Nanobody substitutions against a Myxococcaceae plasmid stabilization system protein

The surface this nanobody covers on its target, a plasmid stabilization system protein from Myxococcaceae, consists of two helices, the loop between them and a short strand near the N-terminus. It mixes hydrophobic side chains with polar and charged ones, many of them acidic. All structures and binding effects here are computed estimates that experiments would have to confirm.

Target sequence: MSPVHLHPDALQEAQTTVEWYEDKREGLGIEFLAELRRSVEAISANPRVAPLWPGAQAKAAGIHRFHMERFPFVLPYVVVGEQVTLLAIAHERRRPMYWQRRALAASHH

Starting nanobody: QVQLQESGGGLVQPGGSLRLSCAASGSNSYFSVVGWYRQDPGKGRELVALINRGGDTLYAGSVKGRFTISRDNAKNTVYLEMSSLKPEDTAVYYCNAIYNSRRGGAQHFWGQGTQVTVSS

The predicted pose of the binder on its target:
Amino acid sequence: MSPVHLHPDALQEAQTTVEWYEDKREGLGIEFLAELRRSVEAISANPRVAPLWPGAQAKAAGIHRFHMERFPFVLPYVVVGEQVTLLAIAHERRRPMYWQRRALAASHH
Amino acid sequence: QVQLQESGGGLVQPGGSLRLSCAASGSNSYFSVVGWYRQDPGKGRELVALINRGGDTLYAGSVKGRFTISRDNAKNTVYLEMSSLKPEDTAVYYCNAIYNSRRGGAQHFWGQGTQVTVSS
Repeated sequence: MSPVHLHPDALQEAQTTVEWYEDKREGLGIEFLAELRRSVEAISANPRVAPLWPGAQAKAAGIHRFHMERFPFVLPYVVVGEQVTLLAIAHERRRPMYWQRRALAASHH
Repeated sequence: QVQLQESGGGLVQPGGSLRLSCAASGSNSYFSVVGWYRQDPGKGRELVALINRGGDTLYAGSVKGRFTISRDNAKNTVYLEMSSLKPEDTAVYYCNAIYNSRRGGAQHFWGQGTQVTVSS
């Protein structure tokens, strides 16, 4: 399995999303974090299976996308060597690729 | 009312280990999620680890493999076990808990912090 490192902004997005769901219904944020953890495990097990993010620049940067099943979030990530960096926990309604500059930082790692 | 108290900080040499504790007291309530943050003077707080009531965890890339978050429901306490400590881990460490009550909905609370210093 490839280790998955969360970009600091992605980890903060996870916490913010958990807080938002907990405000909606007790326990919903627990369910969100559980599925997020399973998604990270799925990415770790097969990091190159998920499709690349569409668009020439995103494909050239090697950005993959993983859709969460129950929650309306997509997980953009890059693979550099043996390390996977999760760039964002992006709600599907957010501006596309608002996280794009995070990929540059991850590549420079 | 929920109160959080961090403990376990201290001075340690590079490569050393520490175990931080975040103990909750107050009303009968459950943490949904607890996070450990750290902060250098004059900078914003950085989230380093999360754990939910079910035991699912996530870590910042800067600490993954070196830090372990865990919880003890019987003691209502969350731990951060830090190993292979580096000077850049020097910070005040805070816990933050998302707390749900039967009447108040979701709220979050901060502890007062515990200092970790990694230095020769």

Residues are numbered sequentially along each chain, without an antibody numbering scheme. Every substitution is in the binder, and each step is built on and compared with the best design so far.

Step 1 combines S32Q in CDR1 with L50F in CDR2. The serine hydrogen-bonds to target E22 and touches I30, while the leucine rests against target L11 and Q15. Predicted binding is greatly reduced, and the variant cannot be placed reliably on the target. Both new side chains are larger, so crowding is possible, but neither can be singled out.

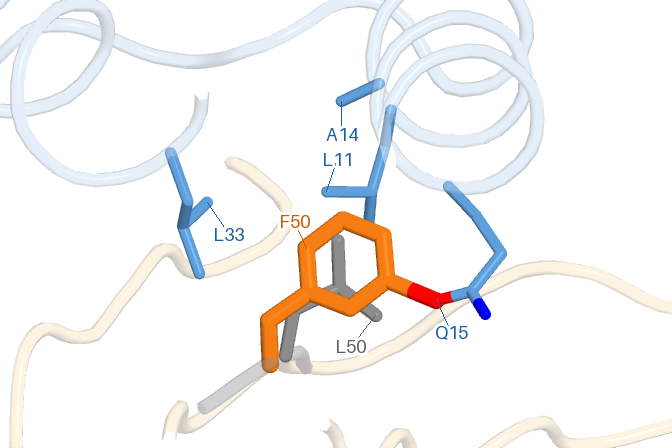
L50F beside target L11, A14, Q15 and L33, with the old side chain gray, the new one orange and target residues blue. Throughout, dashed lines are the polar contacts of just the one model drawn; only those that persist from model to model count as bonds in the text.

Step 2 makes D56E and Y59W in CDR2. The aspartate forms a salt bridge with target R37 and touches A34; the tyrosine only grazes target L6 and L11. The pair is computed to be highly unfavorable and leaves the binding position uncertain. Glutamate keeps the charge, so its extra length or the tryptophan's bulk may be responsible.

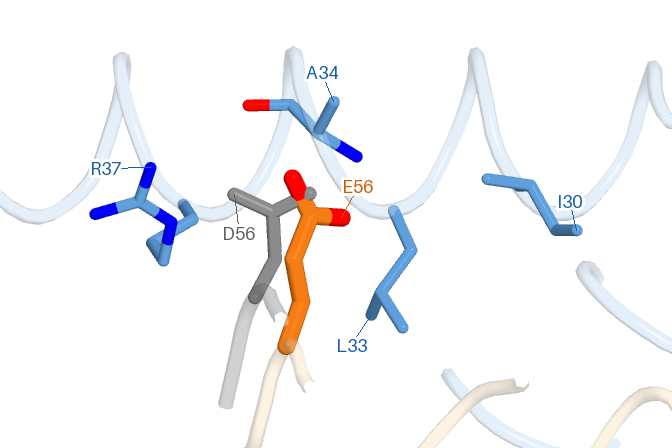
D56E with target I30, L33, A34 and R37.

In step 3, T57Q changes a CDR2 residue that brushes target R37, and A106Y changes a CDR3 residue lying against target E22 and D23. Predicted binding is sharply reduced. No dependable model of the complex emerges, so there are no contacts to explain the loss.

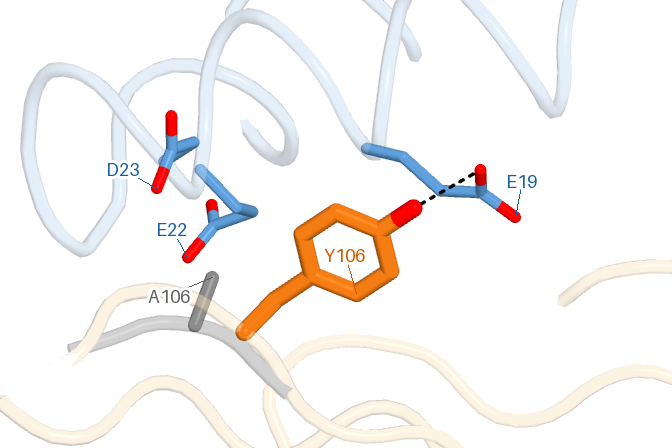
A106Y near target E19, E22 and D23.

Step 4 tries L50T alone, replacing the leucine that touches target L11 and Q15. This is computed to be unfavorable. Threonine hydrogen-bonds to Q15 but no longer reaches L11, and binder S32 and N52 lose interactions with target I30. The new polar bond probably does not repay the lost hydrophobic contact.

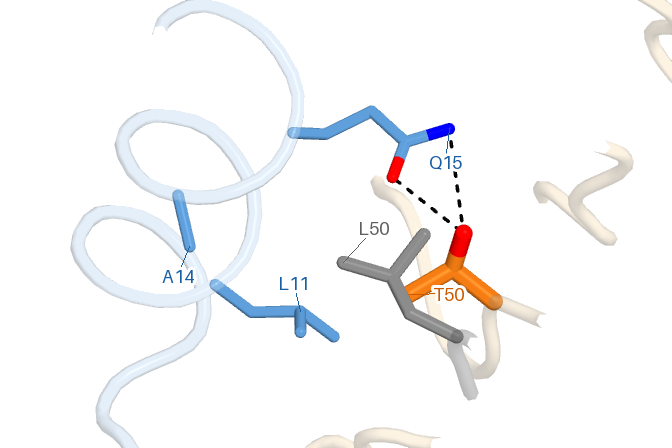
L50T with target L11, A14 and Q15.

Step 5 is N52I, in CDR2. The asparagine hydrogen-bonds to the backbone of target I30 and lies against I30 and L33. Predicted binding is much reduced, with no trustworthy placement of the binder. An isoleucine side chain cannot make that hydrogen bond, which may matter in this version of the interface.

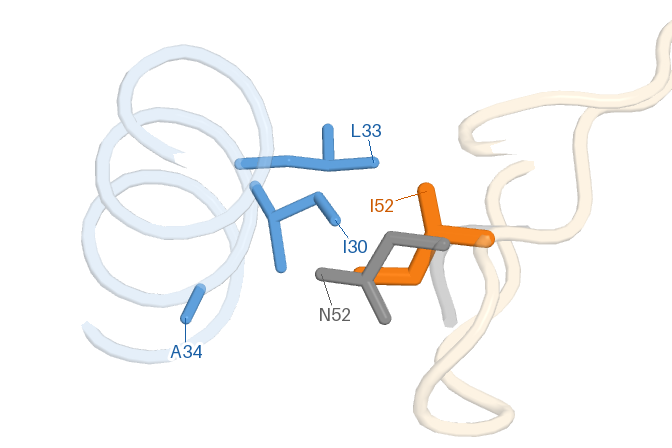
N52I next to target I30, L33 and A34.

Step 6 pairs S32N with R53H. Both original residues touch target I30, and the serine also hydrogen-bonds to target E22. The combination is computed to be strongly unfavorable, and the structure of the complex is unclear. A larger residue at 32, or losing a positive charge near the target's glutamates, could account for it.

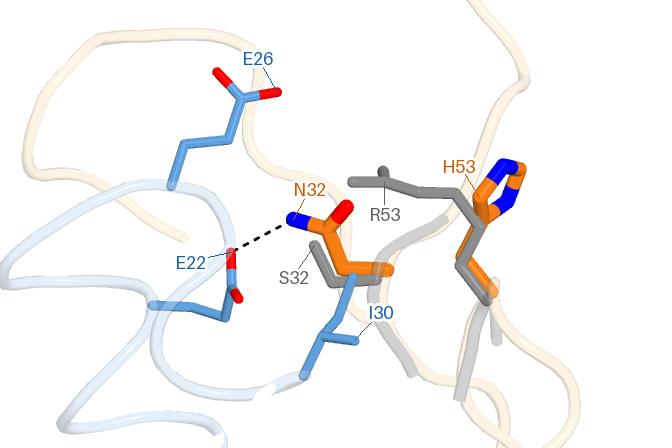
S32N and R53H with target E22, E26 and I30.

Step 7 introduces N52Y and N96F. Binder N52 holds the backbone of target I30 and touches L33, whereas binder N96, in CDR3, hardly reaches target Q15. Predicted binding is heavily reduced, and no reliable arrangement is found. The backbone hydrogen bond is again at risk, and either ring might be too bulky.

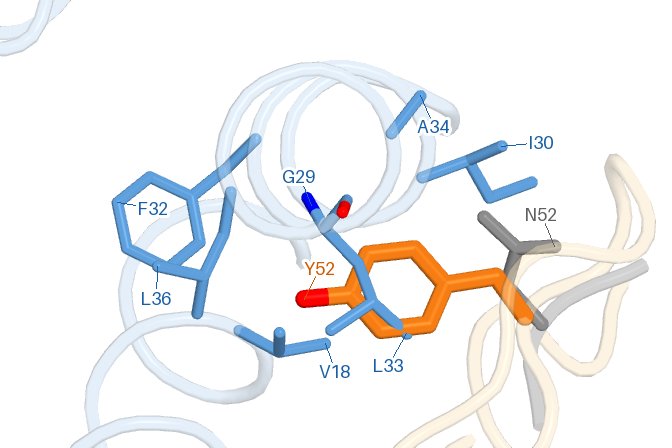
N52Y, with the variant laid onto the earlier design's pose, among target residues including V18, I30, L33 and A34.

Step 8 makes S32T and T57A, at the serine bonded to target E22 and the threonine on the fringe of target R37. Predicted binding is greatly improved, and this becomes the best design so far. Binder T32 touches target E22 and I30 without the serine's hydrogen bond, and binder A57 still only skims R37. The contacts do not explain so large a gain, and it cannot be assigned to either substitution.

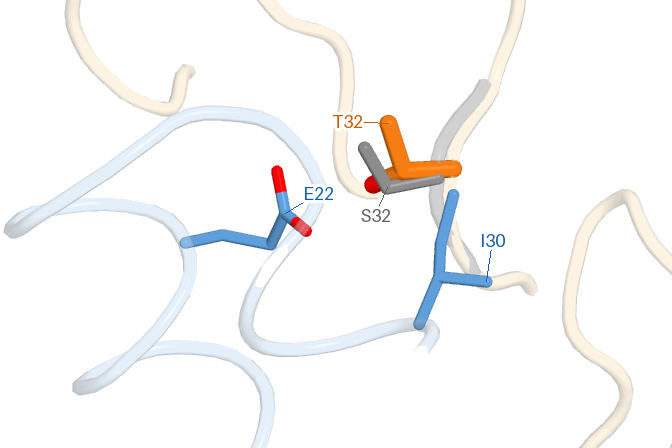
S32T with target E22 and I30.

Step 9 tests L50F alone on the design carrying T32 and A57, where the leucine touches target L11, A14 and Q15. The substitution is computed to be favorable and is carried forward. The ring keeps those contacts and extends to target V18 and L33, probably filling the hydrophobic space between the helices more fully. Binder Y37 gains hydrogen bonds to target Q12 and Q15, while binder T32 and N52 lose their hold on target I30. The loss in step 1 therefore seems tied to S32Q or the earlier background.

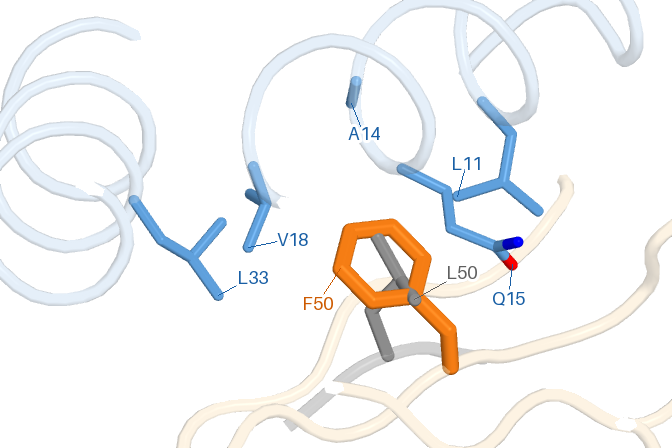
L50F among target L11, A14, Q15, V18 and L33.

Step 10 joins N28T, at a CDR1 position with no stable target contact, to N52I, where the asparagine now touches only target L33. Predicted binding is improved, and both substitutions are kept. Binder T28 also makes no lasting contact, but I52 lies against target I30 and L33; binder D56 gains a salt bridge to target R37, and F50 slips off target V18. Unlike in step 5, there is no backbone hydrogen bond left to lose, which may let a hydrophobic residue suit this spot. A contribution from N28T cannot be excluded.

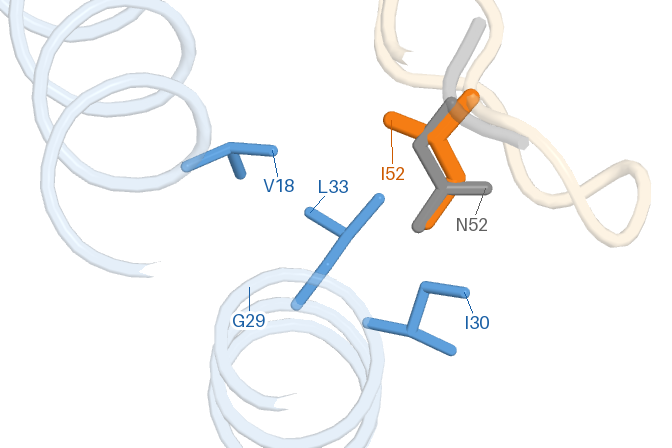
N52I with target V18, G29, I30 and L33.

Step 11 makes F50T and A106M. The phenylalanine covers target L11, A14, Q15 and L33, and the alanine now touches target E19. Together they are computed to be very unfavorable. Threonine offers only a hydrogen bond to Q15, while methionine keeps the E19 contact. As in step 4, lost hydrophobic contact at 50 is the likely cost.

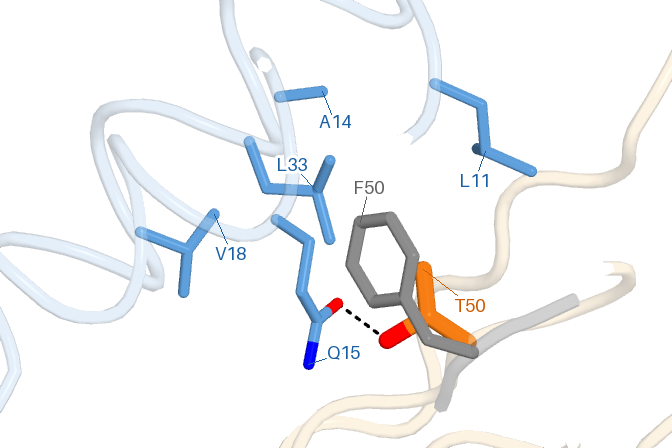
F50T with target L11, A14, Q15, V18 and L33.

Step 12 combines F50L, at the ring between the target's helices, with H108K, at a CDR3 histidine that hydrogen-bonds to target E19. Predicted binding is markedly reduced. Leucine keeps target L11, Q15 and L33 but loses A14, lysine forms a salt bridge with E19, and binder G105 loses its backbone hydrogen bond to target D23. Poorer filling at 50 would agree with step 9, though the lysine may share the cost.

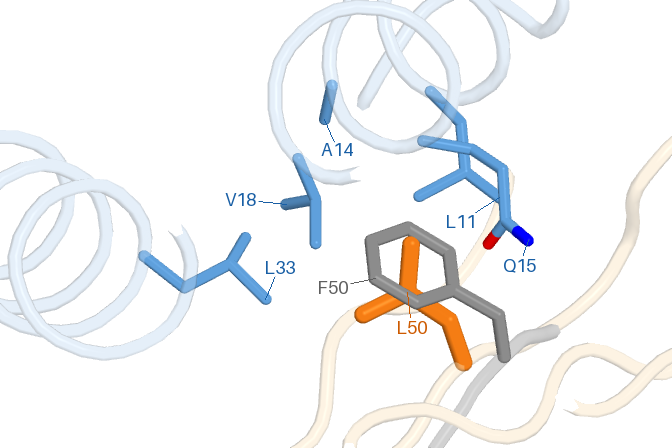
F50L beside target L11, A14, Q15, V18 and L33.

In step 13, F50Y adds a hydroxyl to the ring against target L11 and L33, and N100Y replaces a CDR3 residue touching target E22. The result is computed to be highly unfavorable, with no credible binding position. Burying a hydroxyl among hydrophobic residues could be costly, as could the added bulk at 100.

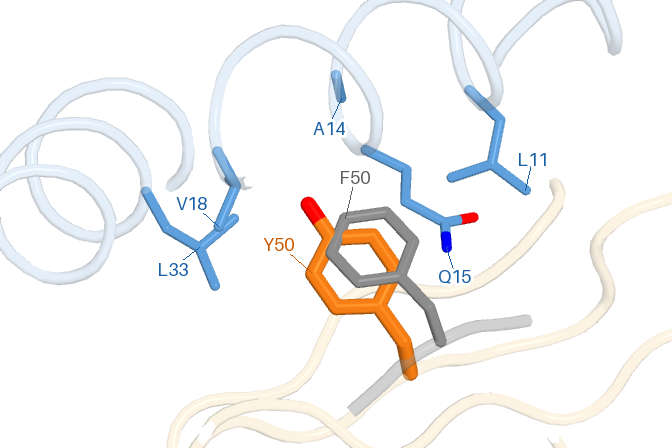
F50Y with target L11, A14, Q15, V18 and L33.

Step 14 makes F50W and L58D, changing two CDR2 residues that both contact target L11 and L33. Predicted binding is greatly reduced, and the binder sits differently on the target. Tryptophan touches only L33, while aspartate forms a salt bridge with target R37. An oversized ring or a charge on the hydrophobic patch may have displaced the binder.

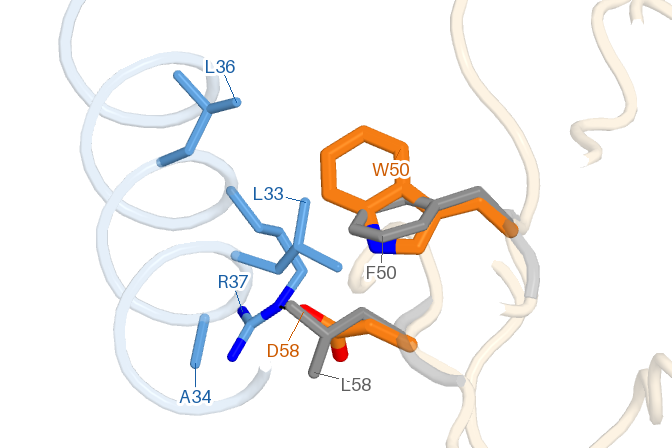
F50W and L58D, with the old binder laid onto the new pose, near target L33, A34, L36 and R37.

Step 15 tries A106L alone, at the alanine beside target E19. Predicted binding is essentially unchanged, so alanine stays. Leucine touches target E19 and D23, but binder G105 loses its hydrogen bond to D23 and binder N100 leaves target E22. The gains and losses plausibly cancel.

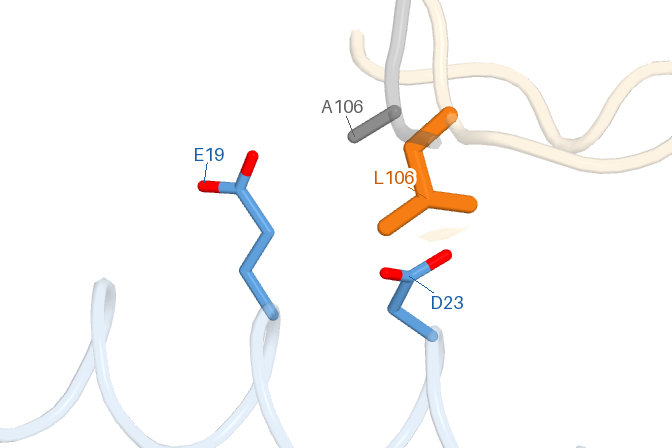
A106L with target E19 and D23.

Step 16 pairs R53I with H108K. The arginine now forms salt bridges with target E22 and E26, and the histidine hydrogen-bonds to target E19. The pair is computed to be unfavorable. Isoleucine touches target I30 instead, and lysine makes a salt bridge with E19. Losing the arginine's charge pairing is a plausible cause, although the lysine's effect is not isolated.

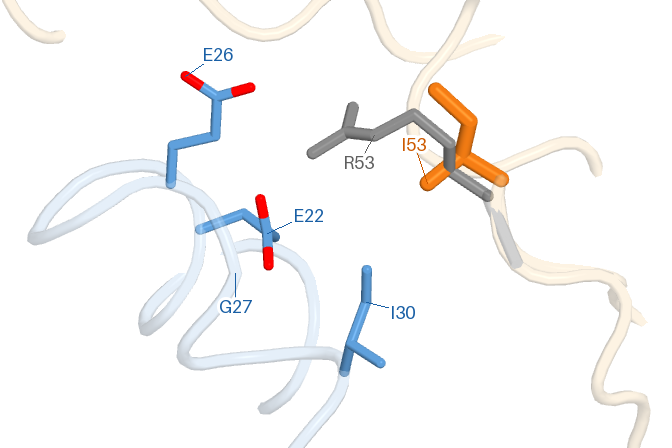
R53I near target E22, E26, G27 and I30.

Step 17 makes F50L and H108R, replacing the ring on target L11, A14, Q15 and L33 and the histidine bonded to target E19. Predicted binding is sharply reduced. Leucine retains only L11 and Q15, arginine forms a salt bridge with E19, and binder G105 and A106 lose their target contacts. As in step 12, a new charge pair does not appear to offset the smaller residue at 50.

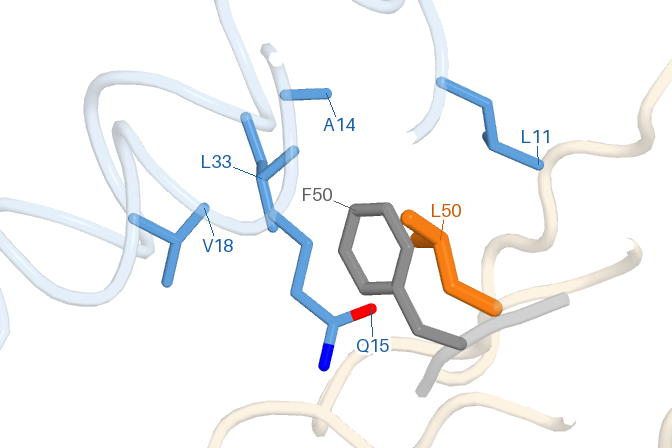
F50L with target L11, A14, Q15, V18 and L33.

Step 18 combines F50L with R53I, changing both the ring between the target's helices and the arginine paired with target E22 and E26. This is computed to be strongly unfavorable, and the complex cannot be modelled reliably. Giving up hydrophobic bulk and salt bridges together probably leaves too little to hold the binder in place.

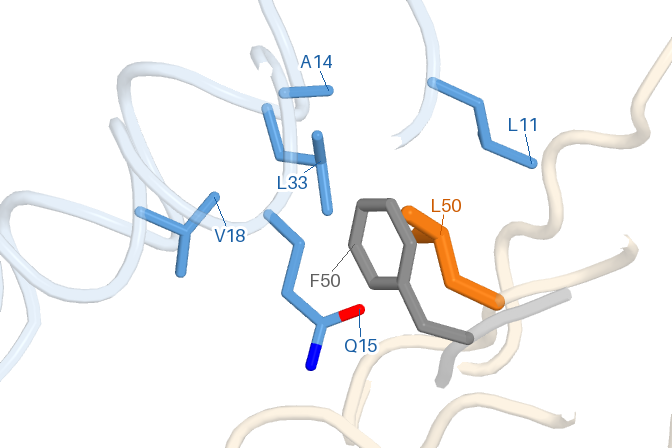
F50L among target L11, A14, Q15, V18 and L33.

Step 19 introduces F50Y and L58F, where the original residues share contact with target L11 and L33. Predicted binding is much reduced, and the binder's position is uncertain. The hydroxyl at 50 is a suspect, as in step 13, but two rings might also crowd the same patch.

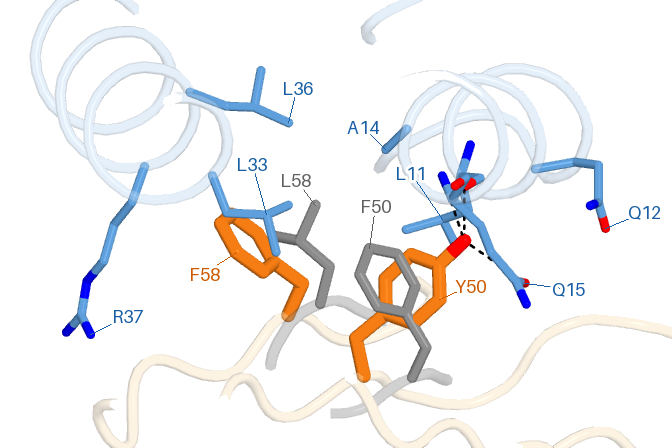
F50Y and L58F with target residues including L11, Q15, L33 and L36.

The best design overall comes from step 10 and carries N28T, S32T, L50F, N52I and T57A. Its predicted binding is greatly improved over the start, and its interface is modelled with confidence.

Final nanobody: QVQLQESGGGLVQPGGSLRLSCAASGSTSYFTVVGWYRQDPGKGRELVAFIIRGGDALYAGSVKGRFTISRDNAKNTVYLEMSSLKPEDTAVYYCNAIYNSRRGGAQHFWGQGTQVTVSS

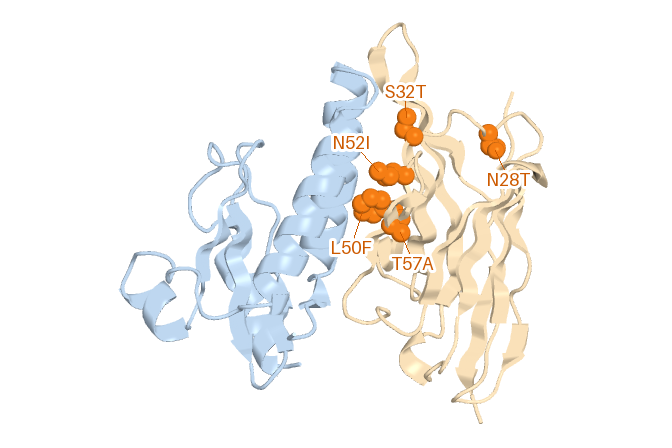
The whole final complex, with the target pale blue, the binder pale orange and side chains that differ from the start as orange spheres.

The predictions favor a binder that covers target L11, A14, I30 and L33 with hydrophobic side chains, at binder positions 47, 50, 52 and 58. Phenylalanine at 50 has the clearest support, since it improves predicted binding as a single substitution. Isoleucine suits 52 in the later design, though not in the starting one. Threonine at 32 and alanine at 57 are favored as a pair.

Around this patch, the preferred model matches the target's charges and polar groups: binder R53 pairs with target E22 and E26, binder D56 with target R37, and binder H108 hydrogen-bonds to target E19. Binder framework residues G61 and K64 hydrogen-bond to the target strand at V4 to L6, although no step tests them. Position 106 accepts alanine or leucine.

The predictions argue against smaller or polar residues at 50. Designs with tyrosine or tryptophan there, glutamine or asparagine at 32, no arginine at 53, aspartate or phenylalanine at 58, or lysine or arginine at 108 also fare worse, but each of these is seen only alongside another substitution and is a less certain thing to avoid.